Scientist: The target is an NH2-acetyltransferase from the Terrabacteria group: MTQDAQVINNEAKNRYEIRLNGQVVGRADYQLEGDTLIFTHTEVEEGHEGQGLGSELVGVALDDARTQGLQVVPACPFVAAFIREHPEYADLVPQEGEGGF

The starting antibody Fv, numbered sequentially along each chain, is: VH: QITLKESGPTLVKPTQTLTLTCTFSGFGKHVDVAHFSWIRQPPGKALEWLASIIGRPIKFYNPSLKSRLTVTKDTSKNQVVLTMTNMDPVDTATYYCARVDATLMDYWGQGTLVTVSS VL: DIQMTQSPSSLSTSVGDRVTITCRASQDISIFLAWYQQKPGKAPKLLIYDATSLQSGVASRFSGSGSGTDFTFTISSLQPEDVATYFCQQNNSLPLTFGQGTKLEIK

Co-folded model of the target and the binder:
Amino acid sequence: MTQDAQVINNEAKNRYEIRLNGQVVGRADYQLEGDTLIFTHTEVEEGHEGQGLGSELVGVALDDARTQGLQVVPACPFVAAFIREHPEYADLVPQEGEGGF
Amino acid sequence: QITLKESGPTLVKPTQTLTLTCTFSGFGKHVDVAHFSWIRQPPGKALEWLASIIGRPIKFYNPSLKSRLTVTKDTSKNQVVLTMTNMDPVDTATYYCARVDATLMDYWGQGTLVTVSS
Amino acid sequence: DIQMTQSPSSLSTSVGDRVTITCRASQDISIFLAWYQQKPGKAPKLLIYDATSLQSGVASRFSGSGSGTDFTFTISSLQPEDVATYFCQQNNSLPLTFGQGTKLEIK
């Protein structure tokens, strides 16, 4: 776990933020629709890439979504790839493709 | 079964506006969060992603075409609609709609060829 | 935009042969590459995602490898029904972009 990194849910801006010493250095934007969190954009600020901050941000966000009983739609490449690499979160994704079977 | 079918005009004149409809089925109760894309393929050329739509609604557009594209979704009619303004002969292509799962297009419609010609 | 360049543009080979197609990205896309099969007059079919993972229902003779900028698609033993155009797609960043395709024929 990254020392001094804090992930918060900034509900006023509809985004999770990863902060170093109180300063936002990355975000995962979302739209909440019912019980579903749709992730639309993930970004780590220039100069902070490659330090695992994006993975920490998304991991905490998905853990938080599970705690709140929310489903997750990965509508951005970063979250989608994160879930593919971390299959423990796959159960958060609605089974819509095969669910109509 | 998930199914998607494109419909609309097959011949459009230059400067006209193209409207294509994707009629879908098989999404059940998750239709509100279903993610769709429009993709086109000019004859003998690479596929080009045009737009995506999800939720109520979140829309993504290819920046090179953004000023010409509008995508909408009406889940009560099981439809996703693409509008493309100011058509030109270079826009002649087969247009597909597809279901998106985790950024991958895993179900595609059969496609509809649109010819733009005077 | 991330450009995807495939090689070769066309390939003619015999039933039973091993087929190799390559795809190069203009920048690092990690593993976020998919391979599609498109038969004449048909919509594309997803075969491989995340560079190496087989989509459900896809024959085991298809495989993929690579990461970063250089990726390879392989058919271990070509079958008559594999005649198609194959293309890669990156899903690392928007806009989503596709390779120009490799037309595979049986001689």
């Amino acid at each position: 776990m990254t020392q001094d990194a804090q992930v918060i849910n900034n509900e006023a801006k509809n985004r999770y933020e990863i902060r170093l010493n109180g300063q936002v250095v990355g975000r995962a934007d979302y739209q909440l629709e019912g019980d579903t969190l749709i992730f639309t954009h993930t970004e780590v600020e220039e100069g902070h890439e490659g330090q695992g901050l994006g993975s920490e941000l998304v991991g905490v966000a998905l853990d938080d979504a599970r705690t709140q009983g929310l489903q997750v739609v990965p509508a951005c490449p970063f979250v989608a790839a994160f879930i593919r690499e971390h299959p423990e979160y796959a159960d958060l994704v609605p089974q819509e493709g095969e669910g109509g079977f | 079964q998930i199914t998607l079918k494109e419909s609309g005009p097959t011949l459009v004149k230059p400067t006209q506006t193209l409207t294509l409809t994707c009629t879908f089925s098989g999404f059940g109760k998750h239709v509100d969060v279903a993610h769709f894309s429009w993709i086109r393929q000019p004859p003998g050329k690479a596929l080009e992603w045009l737009a995506s739509i999800i939720g109520r609604p979140i829309k993504f557009y290819n920046p090179s075409l953004k000023s010409r594209l509008t995508v909408t979704k009406d889940t009560s009619k099981n439809q996703v609609v693409l509008t493309m303004t100011n058509m030109d002969p270079v826009d002649t292509a087969t247009y597909y709609c597809a279901r998106v799962d985790a950024t991958l297009m895993d179900y595609w419609g059969q496609g509809t060829l649109v010819t733009v010609s005077s | 935009d991330i450009q995807m360049t495939q090689s070769p543009s066309s390939l003619s080979t015999s039933v039973g042969d091993r087929v190799t197609i390559t795809c190069r990205a203009s920048q690092d896309i990690s593993i976020f590459l998919a391979w599609y099969q498109q038969k004449p007059g048909k919509a594309p079919k997803l075969l491989i995602y995340d560079a190496t993972s087989l989509q459900s229902g896809v024959a085991s003779r298809f495989s993929g490898s690579g990461s970063g900028t250089d990726f390879t698609f392989t058919i271990s033993s070509l079958q008559p029904e594999d005649v198609a155009t194959y293309f890669c797609q990156q899903n690392n960043s928007l806009p989503l972009t596709f390779g120009q395709g490799t037309k595979l024929e049986i001689k």

Colleague: All structures and effects on binding here are computed, with nothing measured.

Scientist: The first trial is light Y49->D, at a framework tyrosine resting against target R84. Is predicted binding weaker or stronger?

Colleague: Far weaker, with no reliable bound arrangement. Aspartate could complement arginine's charge, but apparently cannot stand in for the ring's broad surface. The start remains the reference.

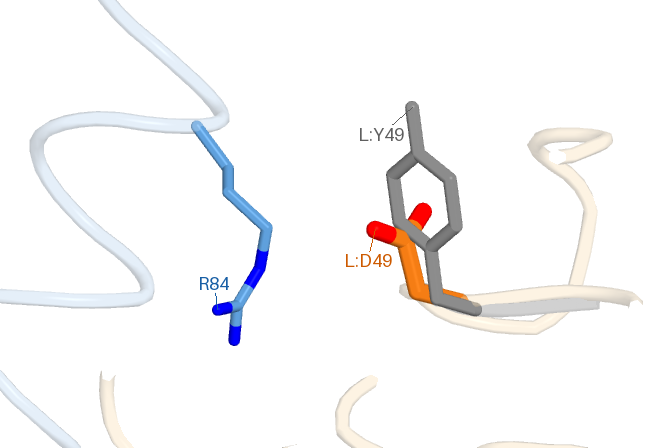
Light Y49->D overlaid on the earlier pose near target R84, with the old side chain gray, the new orange and the target blue. Here and below, any dashes link polar atoms that lie close in one sampled model; some don't hold up in repeat predictions, and the text doesn't count them.

Scientist: Heavy T103 in CDR-H3 touches target P77, and light D50 in CDR-L2 forms a salt bridge with target R84. Is heavy T103->M/light D50->W predicted to bind more strongly?

Colleague: No, far more weakly, and its placement is uncertain. Either added bulk or the lost charge pair could be responsible.

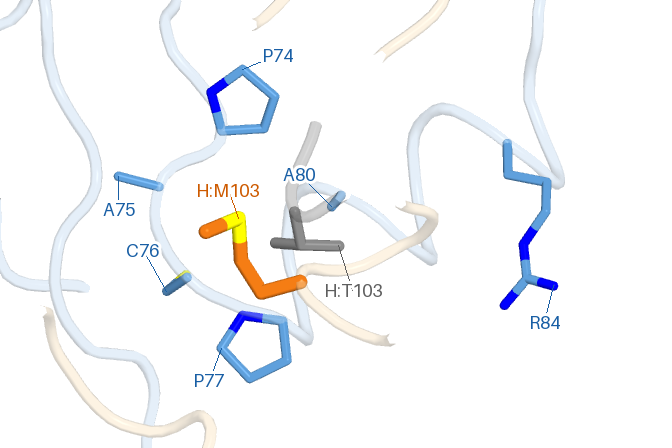
Heavy T103->M with target P77 and its neighbors.

Scientist: Heavy G26 in CDR-H1 grazes target E96 and G97, while heavy I58 in CDR-H2 lies on target Q31, I38 and T40. What does heavy G26->T/I58->D do to affinity?

Colleague: It sharply reduces predicted affinity, leaving no dependable pose. Burying a charge against those strands is plausibly costly, though losing the glycine may also matter.

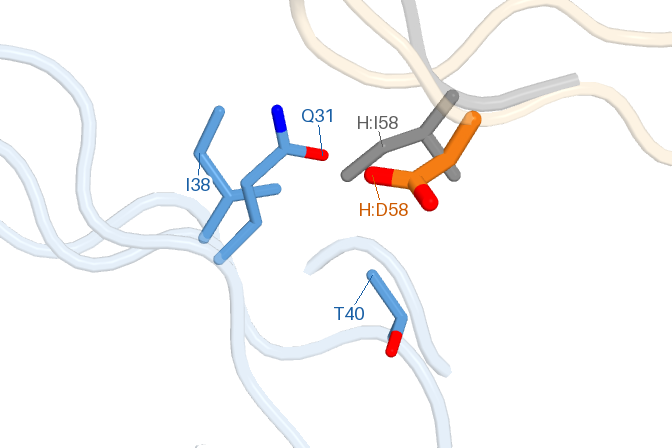
Heavy I58->D overlaid on the earlier pose beside target Q31, I38 and T40.

Scientist: Heavy D101 in CDR-H3 sits near target E96, also negative. Weaker or stronger with heavy D101->Y?

Colleague: Far stronger in the prediction, so this becomes the reference. The tyrosine contacts target V93, E96, G100 and F101 and hydrogen-bonds to the backbone of target P94. It probably both relieves repulsion and gives this loop a surface to settle against.

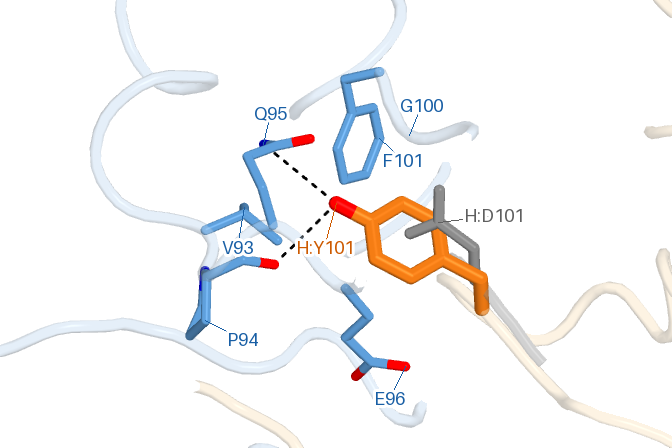
Heavy D101->Y among target V93, P94, E96, G100 and F101.

Scientist: Heavy A102 touches target F101, and its backbone hydrogen-bonds to target R84. Light N91 in CDR-L3 brushes target P77. Is heavy A102->F/light N91->D expected to bind more strongly?

Colleague: No, more weakly. Phenylalanine reaches target P74, A80, I83 and V93, but heavy Y101 loses target E96. The ring may disturb its neighbors, though the new aspartate could share the blame.

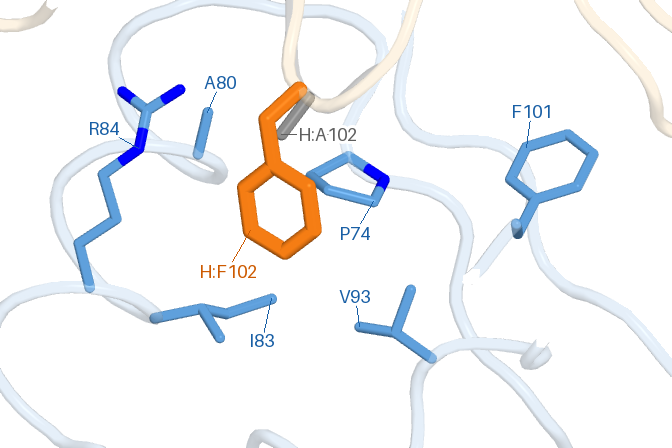
Heavy A102->F with target P74, A80, I83, R84 and V93.

Scientist: Heavy G55 in CDR-H2 hardly reaches target E33 and I38, and heavy Y101 holds the target's terminal loop. How does heavy G55->Y/Y101->D affect affinity?

Colleague: Predicted affinity falls steeply. The new tyrosine lies against target E33 and I38, but the aspartate keeps only target F101. Losing the loop contacts probably outweighs any gain.

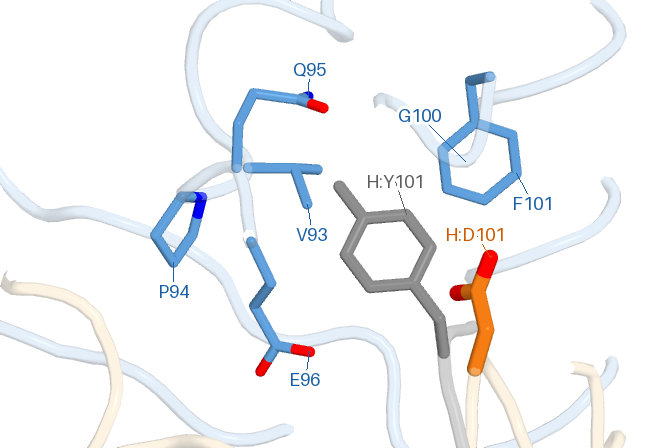
Heavy Y101->D beside target V93 through E96, G100 and F101.

Scientist: Heavy Y101->V replaces that loop-binding ring alone. Weaker or stronger?

Colleague: Far weaker, as modelled. Valine retains only target G100 and F101, and the salt bridge from heavy R99 to target E96 disappears. Being uncharged seems insufficient without tyrosine's reach and hydroxyl.

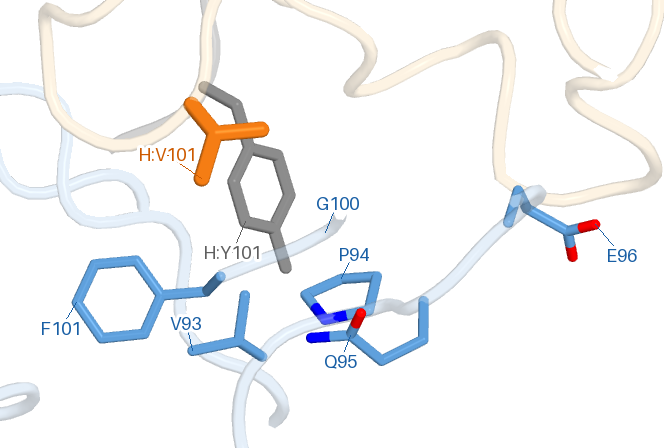
Heavy Y101->V with target E96, G100, F101 and nearby residues.

Scientist: Heavy F27 in CDR-H1 skims target E96 and G97, and heavy F60 in CDR-H2 covers target T40. Is heavy F27->M/F60->V predicted to bind more strongly?

Colleague: No, more weakly. Methionine just brushes target E96, valine makes no lasting contact, and heavy R99 loses its bonds to target E96. Either ring may help seat the binder.

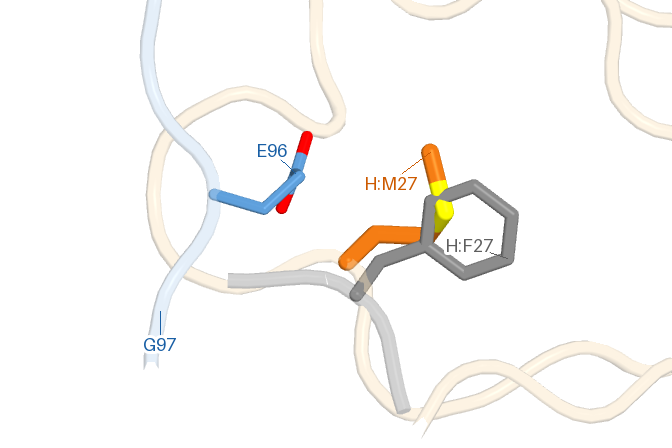
Heavy F27->M near target E96 and G97.

Scientist: Heavy Y101->D/light Y49->S replaces the rings against the target's terminal loop and its R84. What happens to affinity?

Colleague: It is predicted to drop greatly, with no trustworthy pose. That fits the earlier losses when either tyrosine is replaced alone.

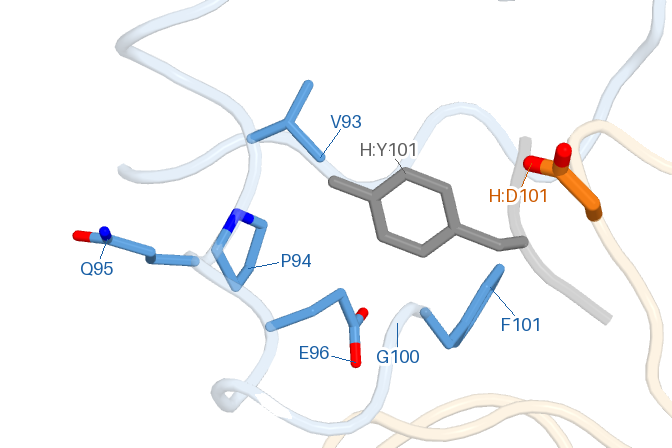
Heavy Y101->D with target V93, P94, E96 and F101.

Scientist: Heavy I54 in CDR-H2 contacts target I38, while light N91 scarcely meets target P77. Weaker or stronger with heavy I54->V/light N91->Y?

Colleague: Stronger, by prediction, and both replacements join the reference. Valine keeps target I38, and tyrosine settles on target P77. Aromatic rings pair well with proline, a plausible explanation, but neither replacement is tried alone.

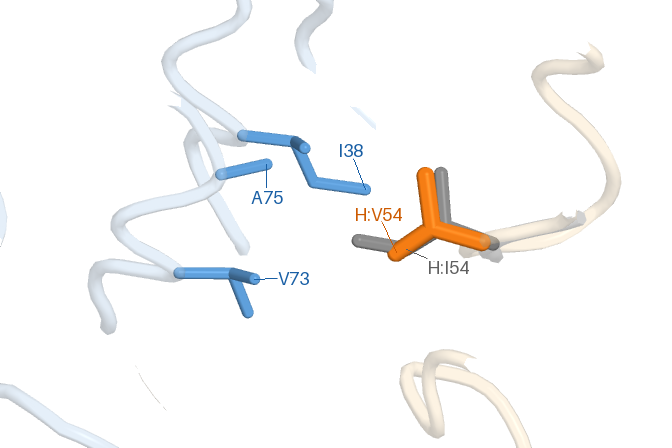
Heavy I54->V beside target I38, V73 and A75.

Scientist: Heavy G26 grazes target E96 and G97. Heavy Y101 now touches target V93, G100 and F101 and hydrogen-bonds to target Q95. Is heavy G26->N/Y101->I expected to bind more strongly?

Colleague: No, far more weakly. Asparagine finds no steady partner, isoleucine keeps only target F101, and heavy R99 loses its salt bridge. As with valine, a branched aliphatic side chain seems a poor substitute for tyrosine.

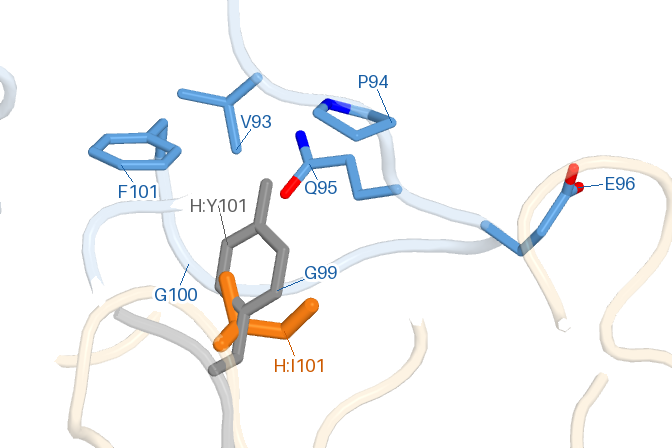
Heavy Y101->I with target V93, Q95, G100 and F101.

Scientist: Heavy A102 meets target R84 and F101, and light N92 in CDR-L3 skims target P77. What does heavy A102->R/light N92->D do to affinity?

Colleague: It greatly reduces computed affinity. Arginine adds contact with target P74 and a hydrogen bond to target F101's backbone, while aspartate stays peripheral. Elsewhere, contacts with target E33, F78 and G100 are lost, so bulk may again unsettle the fit.

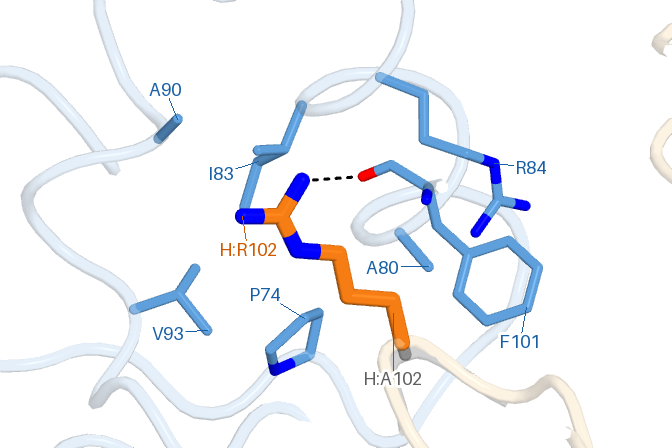
Heavy A102->R among target P74, R84 and F101.

Scientist: Heavy H30 in CDR-H1 touches target P94 and Q95, hydrogen-bonding to the latter's backbone. Light Y49 rests on target R84. Weaker or stronger with heavy H30->V/light Y49->E?

Colleague: Predicted binding is far weaker. Valine touches the loop without that hydrogen bond, glutamate hardly reaches target R84, and heavy R99 loses its salt bridge. An acid again seems unable to replace the ring, though valine may contribute.

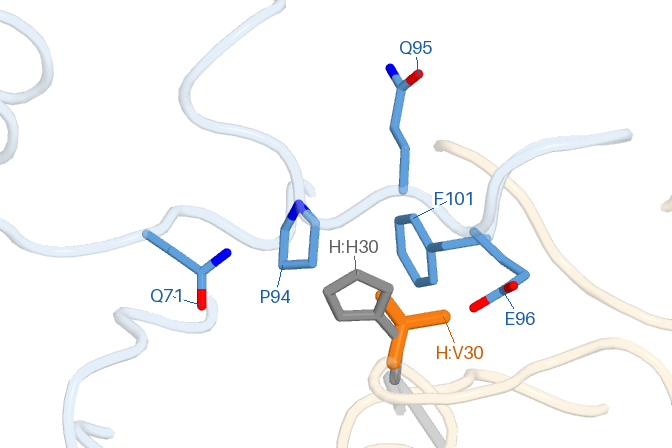
Heavy H30->V beside target P94, Q95 and E96.

Scientist: Heavy R99 in CDR-H3 pairs with target E96 and bonds to target E98's backbone, while light D50 pairs with target R84. Is heavy R99->P/light D50->S predicted to bind more strongly?

Colleague: No, far more weakly, and no convincing complex emerges. Both charges are removed, and proline may also distort CDR-H3.

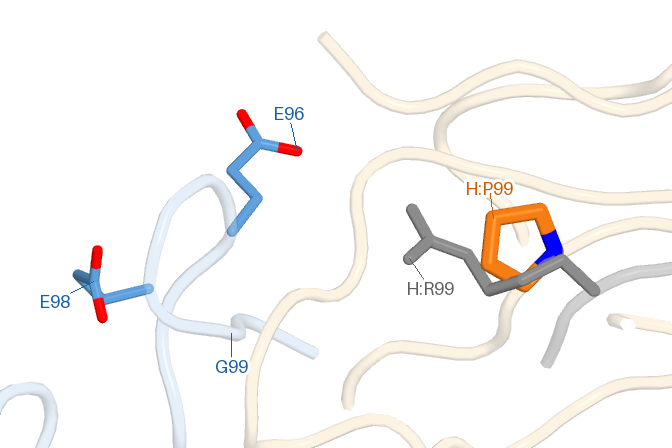
Heavy R99->P near target E96, E98 and G99.

Scientist: In CDR-H1, heavy H30 holds target P94 and Q95, and heavy V33 touches target T36, V73 and P94. How does heavy H30->N/V33->L affect affinity?

Colleague: It raises predicted affinity, making this the reference. Asparagine preserves the hydrogen bond to target Q95, leucine keeps target T36 and P94, and heavy F27 gains a backbone-to-backbone hydrogen bond with target G97. Together they may align the two loops better.

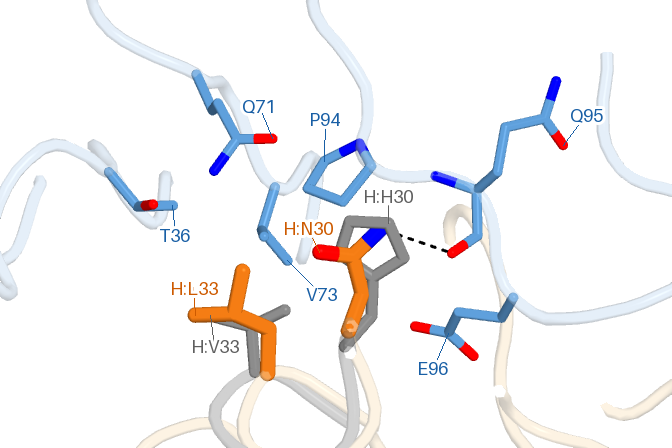
Heavy H30->N/V33->L with target T36, V73, P94 and Q95.

Scientist: Light F32 in CDR-L1 lies against target P77, F78 and A81, and light N92 brushes target P77. Weaker or stronger with light F32->Y/N92->L?

Colleague: Weaker, in the prediction. The new tyrosine keeps only target P77, leucine remains marginal, and light Y91 loses its contact with that proline. The hydroxyl may suit this nonpolar helix face poorly, though its effect is not isolated.

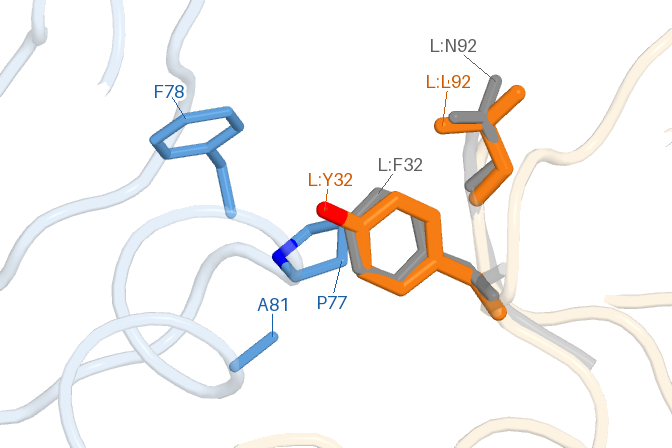
Light F32->Y/N92->L beside target P77, F78 and A81.

Scientist: Which design ranks highest overall?

Colleague: The one with heavy H30->N/V33->L/I54->V/D101->Y and light N91->Y, predicted to bind far more strongly than the start: VH: QITLKESGPTLVKPTQTLTLTCTFSGFGKNVDLAHFSWIRQPPGKALEWLASIVGRPIKFYNPSLKSRLTVTKDTSKNQVVLTMTNMDPVDTATYYCARVYATLMDYWGQGTLVTVSS VL: DIQMTQSPSSLSTSVGDRVTITCRASQDISIFLAWYQQKPGKAPKLLIYDATSLQSGVASRFSGSGSGTDFTFTISSLQPEDVATYFCQQYNSLPLTFGQGTKLEIK

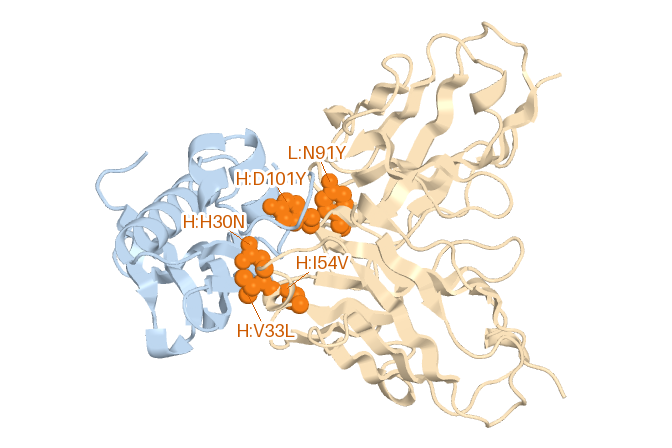
The final complex, with the target pale blue, the binder pale orange and side chains differing from the start as orange spheres.

Scientist: What does this target want from a binder?

Colleague: Along its terminal loop, the predictions favor tyrosine at heavy 101 most clearly, supported by heavy R99 pairing with target E96 and a hydrogen-bonding side chain at heavy 30. On its helix, they favor aromatic light F32 and Y91 around target P77, with light Y49's ring and light D50's charge at target R84. Its strands suit nonpolar heavy L33, V54, I58 and F60.

They disfavor acidic or branched aliphatic residues at heavy 101 and acids at light 49. Bulk at heavy 102 or 103 and an acid at heavy 58 also look unfavorable, although for every position except heavy 101 and light 49 the evidence comes from paired replacements.